Interviewer: What chemical problem does this site on CyaY, the bacterial iron-sulfur cluster assembly protein, pose for an antibody?

Designer: It mixes greasy and polar groups on a surface made largely of strands. The target's P49, L51, W62 and A64 offer hydrophobic contact, while its N53, Q55, E60, H71 and R84 can form hydrogen bonds or salt bridges. A binder has to cover the first set without burying the second unpartnered. Every structure and binding verdict here is computed, not measured.

Interviewer: The target sequence is: MDDDEFRRLSTAVLDAVEHQVETWFQDFDVDVEGARNGSMLTLTFVDGPVLINTQPPLHELWVAARGAGYHYRRSDGDRWRDTRTDEELSETLSRLCSELASTPLSVEIP

The starting antibody Fv is: VH: QVQLQQSGPELVRPGVSVKISCKGSGYDFILSENHWVKQSHAESLEWIGVIMPIFKKINYNQKFKDKATMTVDISSSTAYLELARLTSEDSAIYYCARTKIGLPESLYWGQGTLVTVSS VL: DIVMTQTPKFLLVSAGDKVTITCKASQSVFKDVTWYQQKPGQSPKLLIYYAAYRHTGVPDRFTGSGYGTDFTFTISTVQAEDLAVYFCQQTLQPPRTFGGGTKVEIK

Backbone model:
């Protein structure tokens, strides 16, 4: 994966998550706010934030929540997977967002 | 222009406490990991812990849990390390170090604070 | 706690020599190793993060490699200004432990 492809794919992830958060707020009355600053997306829930950031030199997406960090790479199956546990990014974000919102939420990753 | 300015050297007697400050500027203090490191001599670095204001999270090295207390004052962008019941084994240089959450390349160290415990 | 075993403890070399320092972790730390340089009287300085990535402004004679438990730091052609103590640190999990350091002296 080259730098331009990484930028395209990672931007699509941030855009998709940002759009879904807006939908949760508008259509499902979830108390969450998304804020985008360049390559960082911050989701603010009542019980704490989720930070999603890109790491272009590594071609990784990084997620931080509850003082823990998670690192994701694009694998052969066109999925973003945790570099340590192999958990898919959608599963991690769905779990973190559901816990911090105290309600079931599902995050779809393109 | 990230800057970490630590409080000056301390010369203290055994049994008292000392509180070291680390004032940051040039970055978003809330989005920071604030680390403390003890250097007893040139080849001895020990991680004391980290405080992360945005997560309201503190992790201590268990070795220092009864010795060190880390706090922050967000309004002044200042991290604090308090060392209790000082002994000669606590004589060291204490560093604060900061990184932005998720950006290890943004690491910056303070100048160090010398603590000397004399009998 | 994850133990970082750093070797050697001391090197006396000539300018132009290759310096190799190793750190072995007591369990896998994946790629989460950082290397520091501390010159006399100074604070530690970040050289290499994530095992292999040079921090901005670090000369290309400094390299790092490794994954899992075995990590290597190299100075390809040591220079007089490289006199320092070098440390590895695992950054995977608390406590974020340091190696014991390697003092490099130049003849």
């Amino acid at each position: 994966m080259d730098d331009d492809e990484f930028r395209r794919l990672s931007t699509a992830v941030l855009d998709a998550v940002e759009h879904q958060v807006e939908t949760w707020f508008q259509d499902f009355d979830v108390d969450v706010e998304g804020a985008r600053n360049g390559s960082m997306l911050t989701l603010t829930f009542v019980d704490g934030p989720v930070l999603i950031n890109t790491q272009p030199p590594l071609h990784e997406l990084w997620v931080a929540a509850r003082g823990a960090g998670y690192h994701y790479r694009r694998s052969d199956g066109d999925r973003w997977r945790d570099t340590r546990t192999d958990e898919e990014l959608s599963e991690t974000l769905s779990r973190l967002c559901s816990e911090l919102a105290s309600t079931p939420l599902s995050v779809e990753i393109p | 222009q990230v800057q970490l300015q630590q409080s000056g050297p301390e010369l203290v007697r055994p049994g008292v406490s000392v509180k070291i400050s680390c004032k940051g500027s040039g970055y978003d203090f809330i989005l920071s990991e604030n680390h403390w490191v003890k250097q007893s001599h040139a080849e001895s670095l020990e991680w004391i812990g980290v405080i992360m204001p945005i997560f309201k999270k503190i992790n201590y090295n268990q070795k220092f849990k009864d010795k060190a207390t880390m706090t922050v004052d967000i309004s002044s962008s200042t991290a604090y390390l308090e060392l209790a019941r000082l002994t000669s084994e606590d004589s060291a240089i204490y560093y604060c170090a900061r990184t932005k959450i998720g950006l290890p390349e943004s690491l910056y160290w303070g100048q160090g604070t010398l603590v000397t415990v004399s009998s | 706690d994850i133990v970082m075993t750093q070797t050697p403890k001391f090197l006396l070399v000539s300018a132009g020599d290759k310096v190799t320092i190793t750190c072995k972790a007591s369990q896998s730390v994946f790629k989460d190793v950082t290397w520091y340089q501390q010159k006399p009287g100074q604070s530690p300085k970040l050289l290499i993060y994530y095992a292999a990535y040079r921090h901005t402004g670090v000369p290309d004679r400094f390299t790092g490699s490794g994954y899992g438990t075995d990590f290597t730091f190299t100075i390809s052609t040591v220079q007089a200004e490289d006199l320092a103590v070098y440390f590895c640190q695992q950054t995977l999990q608390p406590p974020r432990t340091f190696g014991g350091g390697t003092k490099v002296e130049i003849k």

Numbering runs sequentially along each chain, with HC and LC marking the antibody's heavy and light chains. Each design is compared with the incumbent, the best so far. Does HC F55Y make this a better binder?

Designer: No, a worse one, by prediction. HC F55, in CDR-H2, lies against the target's P49, L51 and the stretch from A64 to G67. The tyrosine design has no reliable pose, so I can only infer that the added hydroxyl suits this pocket poorly.

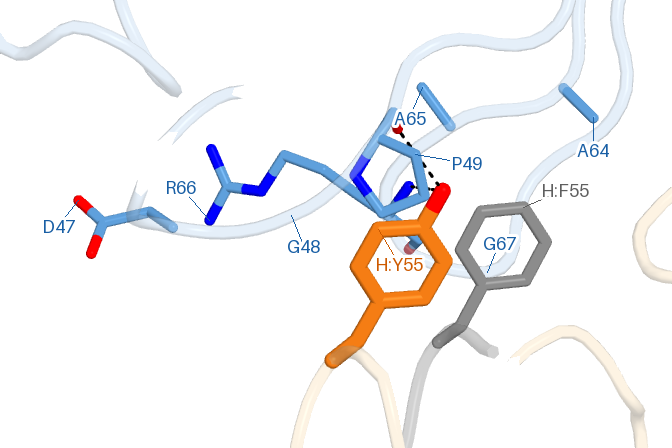
HC F55Y near target P49 and A64 to G67, with the old side chain gray, the new one orange and target residues blue. Dashes in these pictures mark polar contacts in a single prediction; the text follows the consensus of the predictions, so the two can differ.

Interviewer: Up, down or flat: how does HC M52E affect binding?

Designer: Down, in the prediction. This CDR-H2 methionine only grazes target G67, and the model cannot place the glutamate design with confidence. A charge with no obvious partner may be costly there, but so faint a contact explains little.

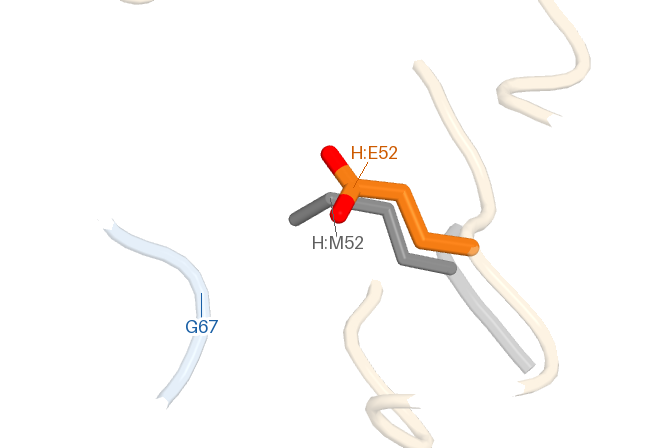
HC M52E beside target G67.

Interviewer: What does HC I54W do to binding?

Designer: It is predicted to weaken it sharply. HC I54, also in CDR-H2, rests on the target's P49 and L51. With tryptophan, no dependable pose emerges. Both residues are hydrophobic, so the likelier trouble is the bulk of the indole.

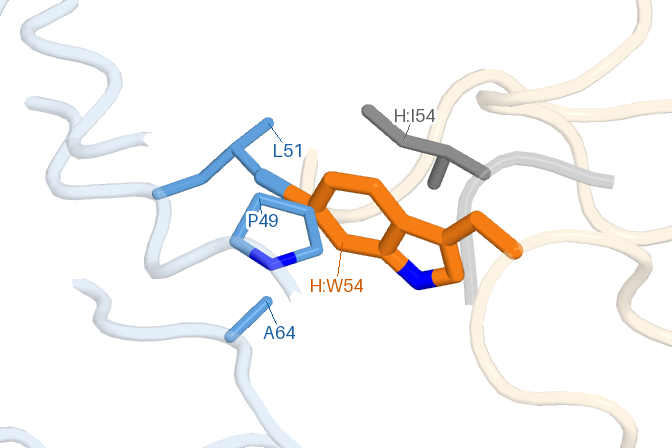
HC I54W with target P49, L51 and A64.

Interviewer: Does the LC F30L design bind less or more avidly than the incumbent?

Designer: Far less avidly, as modelled. LC F30, in CDR-L1, leans on target R84, and the leucine design's placement is uncertain. An aromatic face can interact favorably with arginine's flat, positive end, which leucine cannot imitate. That may be what is lost.

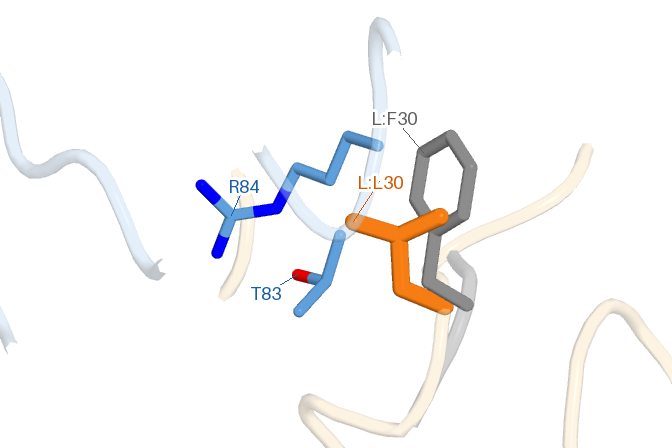
LC F30L, overlaid on the earlier design's pose, near target T83 and R84.

Interviewer: Does LC D32E make a better binder?

Designer: Yes, it is predicted to. The CDR-L1 aspartate forms a salt bridge with target R84. Glutamate keeps that and adds a hydrogen bond to target H71, plausibly through its longer reach. Nearby, LC Y50 trades its packing against H71 for packing against target E60. This design becomes the incumbent.

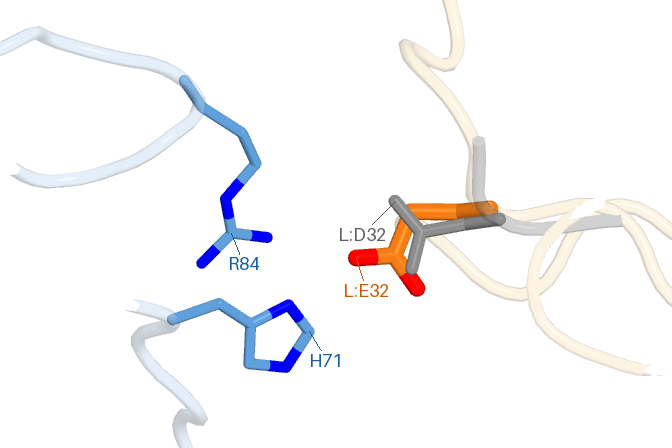
LC D32E with target H71 and R84.

Interviewer: Up, down or flat for LC F30Y?

Designer: Up, by the computation, and the swap is kept. Tyrosine lies against target R84 just as phenylalanine does, preserving the pairing of ring and arginine. No new contact appears to account for the gain.

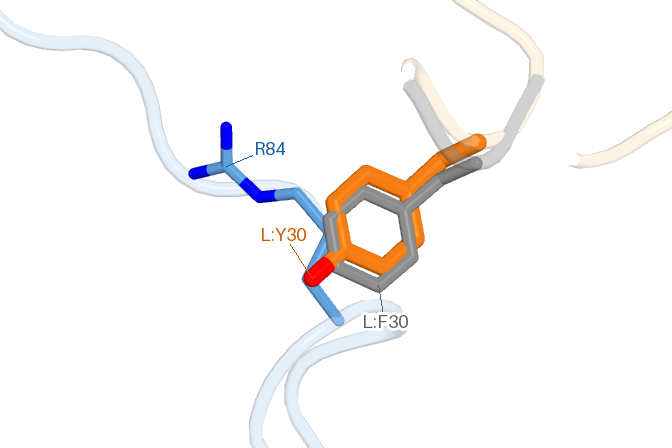
LC F30Y beside target R84.

Interviewer: What does HC G102L do?

Designer: It strengthens predicted binding. This CDR-H3 glycine offers only backbone hydrogen bonds, to target N53 and Q55. Leucine keeps the one to Q55 and settles its side chain against the target's L51, I52, N53, W62, V63 and A64, while HC I54 regains contact with L51. It seems to fill a largely hydrophobic space that glycine leaves empty. The swap carries forward.

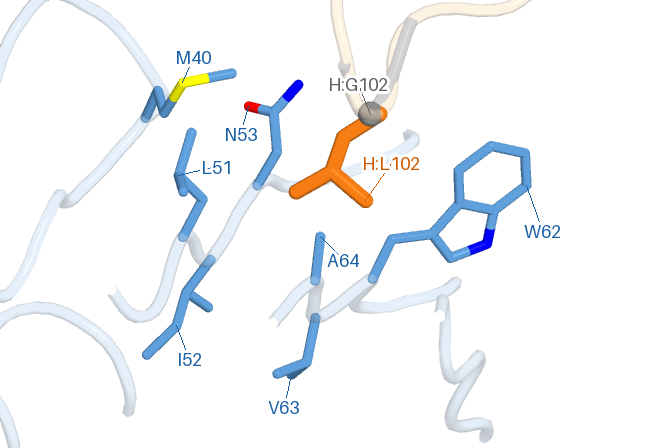
HC G102L among target L51, I52, N53, W62, V63 and A64.

Interviewer: Does LC Y49A bind less or more avidly?

Designer: Less avidly, the prediction says. This framework tyrosine only brushes the target's P57 and L58, and alanine makes no lasting contact. Other things shift too: LC Y50 loses target L58 and its hydrogen bond to H71, and HC K100 leaves target M40. LC K31 gains a salt bridge to target E60 and a hydrogen bond to T83, evidently without making up the difference. I suspect Y49 helps hold its neighbors in position.

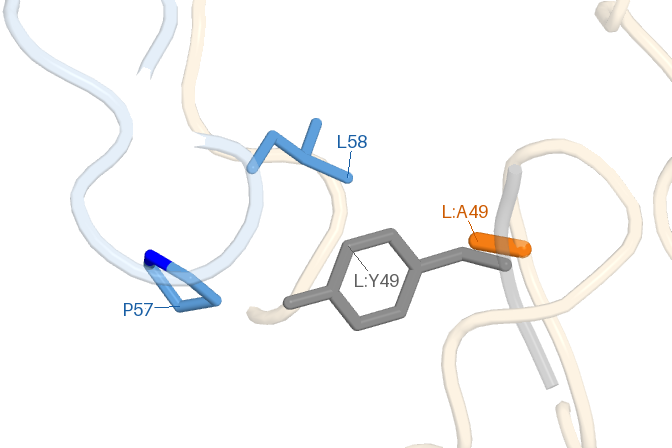
LC Y49A near target P57 and L58.

Interviewer: Is the binder any better with HC L103V?

Designer: Yes, it is expected to be, and it takes over as incumbent. The CDR-H3 leucine skims target N53 and Q55, and valine skims M40 and N53, so neither makes much contact itself. Next door, however, HC L102 recovers the backbone hydrogen bond to N53. The shorter, branched side chain may let the loop sit better.

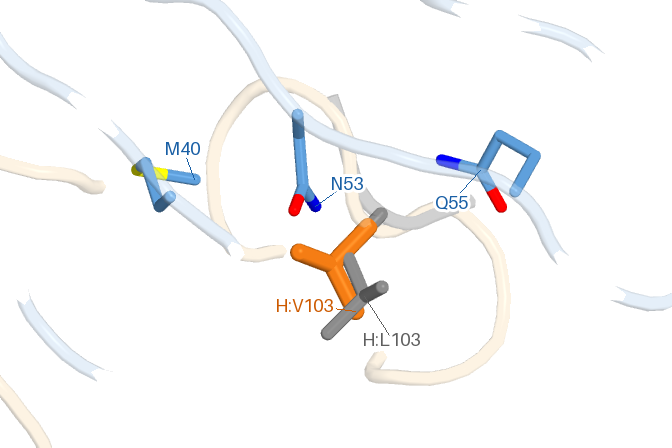
HC L103V with target M40, N53 and Q55.

Interviewer: Up, down or flat if LC E32D restores the aspartate?

Designer: Flat, as computed. Both acids form the salt bridge to target R84, and in this incumbent the glutamate no longer shows its hydrogen bond to H71. The earlier advantage of length may depend on the surrounding residues. Glutamate stays.

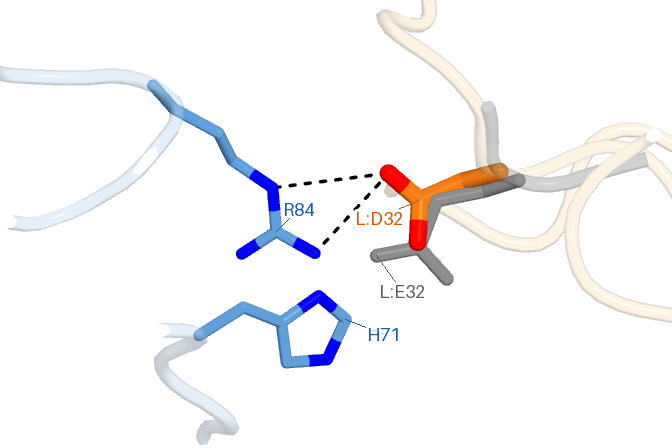
LC E32D with target H71 and R84.

Interviewer: What does HC I101Y do to binding?

Designer: It weakens it greatly in the model. The CDR-H3 isoleucine makes light contact with the target's M40, L51 and A64, whereas tyrosine presses on L51 alone. A firmer contact need not mean a better design. The ring may crowd the neighboring HC L102, though the contacts do not show the cause.

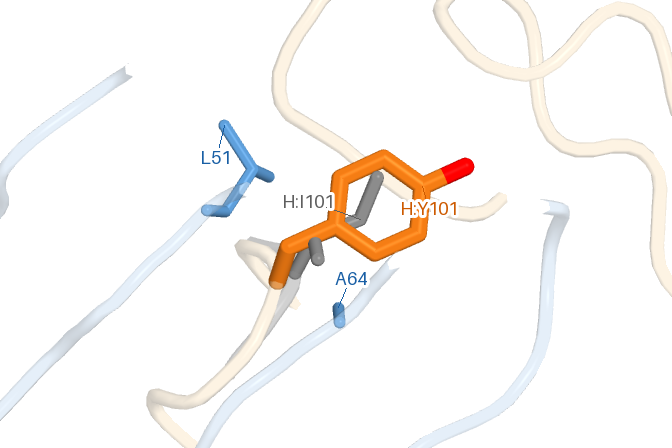
HC I101Y near target L51 and A64.

Interviewer: With LC Y30F, is binding less or more avid?

Designer: About equally avid, by prediction. Either ring lies against target R84, so the hydroxyl looks dispensable in this background, despite the earlier gain. Set beside the leucine result, that points to the aromatic ring as the useful feature. The incumbent keeps tyrosine.

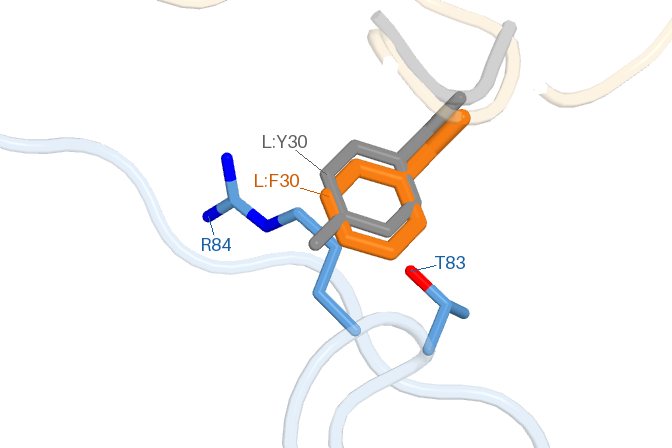
LC Y30F near target T83 and R84.

Interviewer: Does LC E32I give a better binder?

Designer: No, a far worse one, as predicted. The salt bridge to target R84 disappears, and isoleucine merely grazes H71. LC Y50 also loses its hydrogen bonds to target E60 and H71, along with its packing against H71. In exchange, LC K31 reaches target L58, and LC Y53 hydrogen-bonds to the backbone of target P57. Since either acid serves here, I infer that the negative charge is what counts.

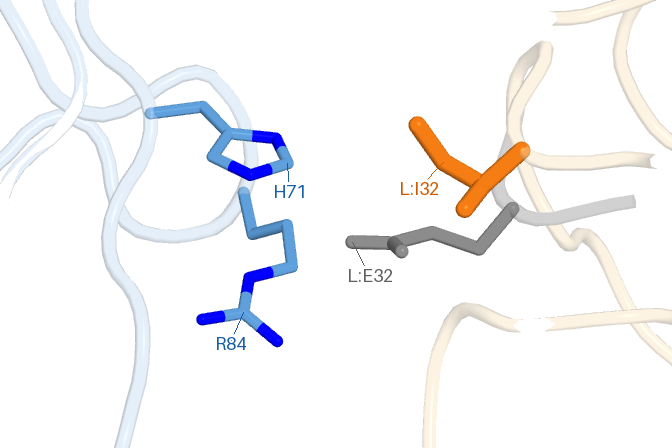
LC E32I with target H71 and R84.

Interviewer: Up, down or flat for LC Y50T?

Designer: Flat, according to the model. The CDR-L2 tyrosine covers the target's L58, W62 and H71 and hydrogen-bonds to E60 and H71, while threonine only brushes L58 and W62. But LC K31 steps in, contacting L58, forming a salt bridge with E60 and hydrogen-bonding to H71. That probably compensates, so a well-connected residue can still be replaceable. With no gain, tyrosine remains.

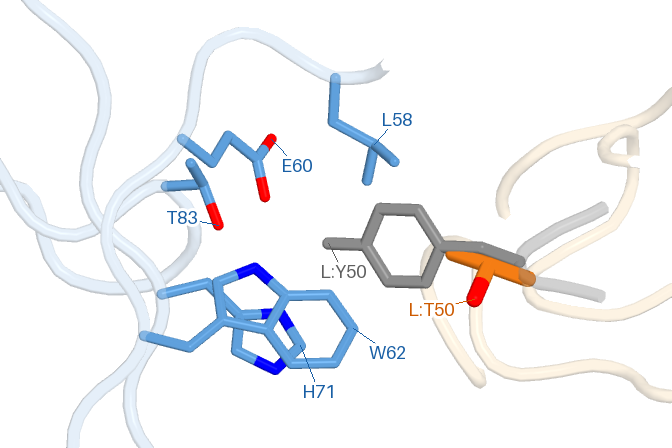
LC Y50T among target L58, E60, W62, H71 and T83.

Interviewer: What does HC F55Y do in the present incumbent?

Designer: It again weakens predicted binding, this time with a pose to inspect. Tyrosine keeps the target's P49 and A64 to G67 and adds a hydrogen bond to the A64 backbone, but it loses L51. The new bond apparently does not repay the lost hydrophobic contact and the cost of stripping water from a hydroxyl.

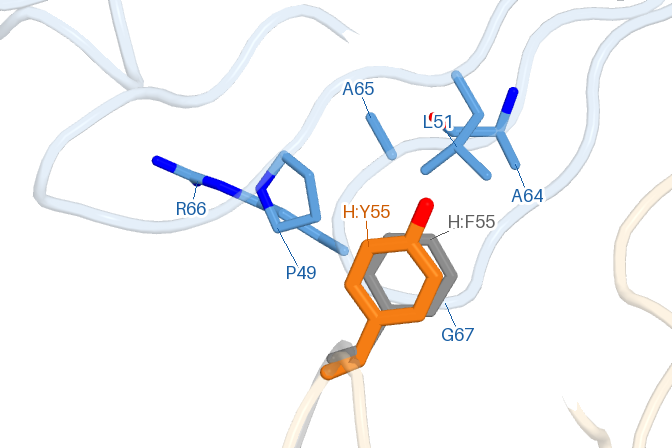
HC F55Y with target P49, L51 and A64 to G67.

Interviewer: Does HC L102Y bind less or more avidly than the incumbent?

Designer: Much less avidly, in the computation. Tyrosine retains the target's W62 and A64 but reaches toward A68 and G69, hydrogen-bonding to the backbone of G67 and A68. It abandons L51, I52, N53 and V63, as well as the backbone bonds to N53 and Q55. LC Y50 also loses its bond to target E60. The ring seems too large for the space leucine fills.

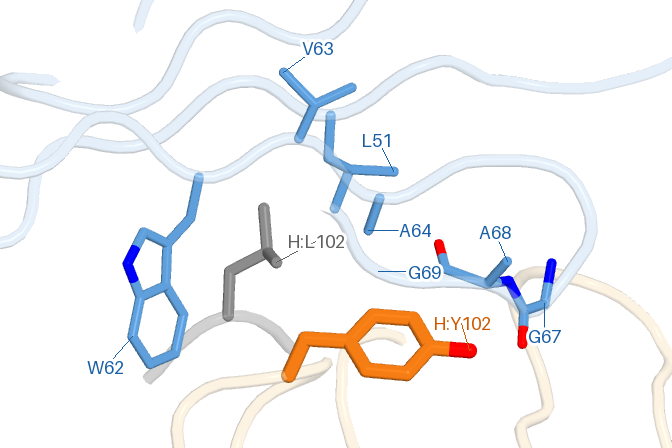
HC L102Y near target L51, W62 to A64 and G67 to G69.

Interviewer: Does HC I54A make this a better binder?

Designer: No, it is predicted to be about the same. Isoleucine sits against the target's P49 and L51, while alanine just skims P49. HC I101 now makes firm contact with L51, which may cover the loss. The position appears to tolerate shrinking much better than tryptophan's bulk. Isoleucine stays.

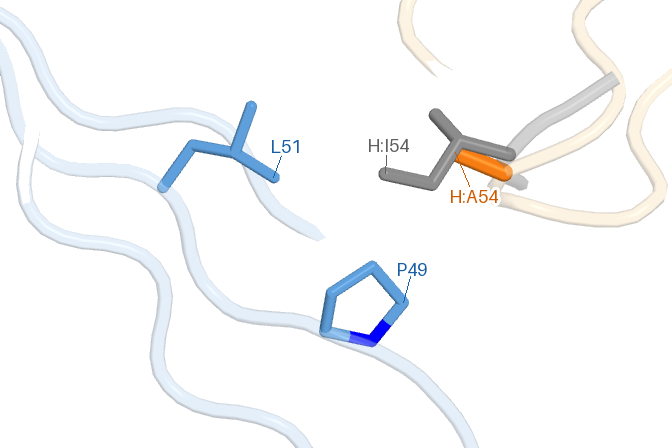
HC I54A beside target P49 and L51.

Interviewer: Up, down or flat for HC F55L?

Designer: Steeply down, as modelled. Leucine holds on to target P49 but gives up L51 and the whole A64 to G67 stretch. HC K57 picks up G67 and HC I101 picks up L51, without rescuing the design. Hydrophobicity alone seems insufficient, as this pocket appears to need a broad, flat ring.

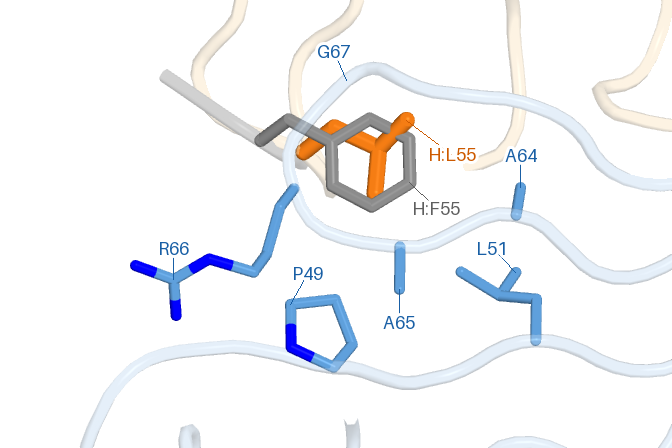
HC F55L with target P49, L51 and A64 to G67.

Interviewer: Where does that leave the antibody?

Designer: The best design combines LC D32E, LC F30Y, HC G102L and HC L103V. It is predicted to bind far better than the start, and its interface is modelled with confidence. Its sequence is: VH: QVQLQQSGPELVRPGVSVKISCKGSGYDFILSENHWVKQSHAESLEWIGVIMPIFKKINYNQKFKDKATMTVDISSSTAYLELARLTSEDSAIYYCARTKILVPESLYWGQGTLVTVSS VL: DIVMTQTPKFLLVSAGDKVTITCKASQSVYKEVTWYQQKPGQSPKLLIYYAAYRHTGVPDRFTGSGYGTDFTFTISTVQAEDLAVYFCQQTLQPPRTFGGGTKVEIK

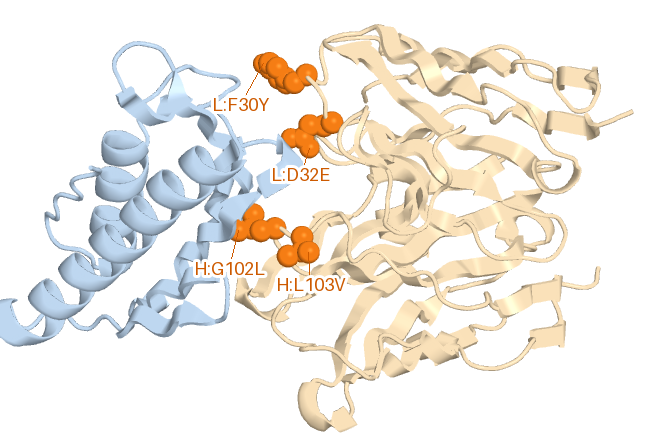
The final complex, with the target pale blue, the binder pale orange and side chains that differ from the start as orange spheres.

Interviewer: So what does this target want from a binder?

Designer: On the heavy chain, the predictions favor close-fitting nonpolar side chains. HC 55 does best with phenylalanine, spanning the target's P49, L51 and A64 to G67. HC 102 does best with leucine, lying between target L51 and W62 with its backbone bonded to N53 and Q55, and valine is preferred to leucine beside it at HC 103.

On the light chain, they favor meeting target R84 with both an aromatic ring at LC 30, tyrosine or phenylalanine, and an acid at LC 32, glutamate or aspartate. They also favor keeping the framework tyrosine at LC 49. LC 50 and HC 54 can shrink, apparently because neighbors take over their contacts.

The swaps to avoid, by these predictions, are tryptophan at HC 54, tyrosine at HC 55, 101 or 102, glutamate at HC 52, leucine in place of the ring at HC 55 or LC 30, and a hydrophobic residue in place of the acid at LC 32.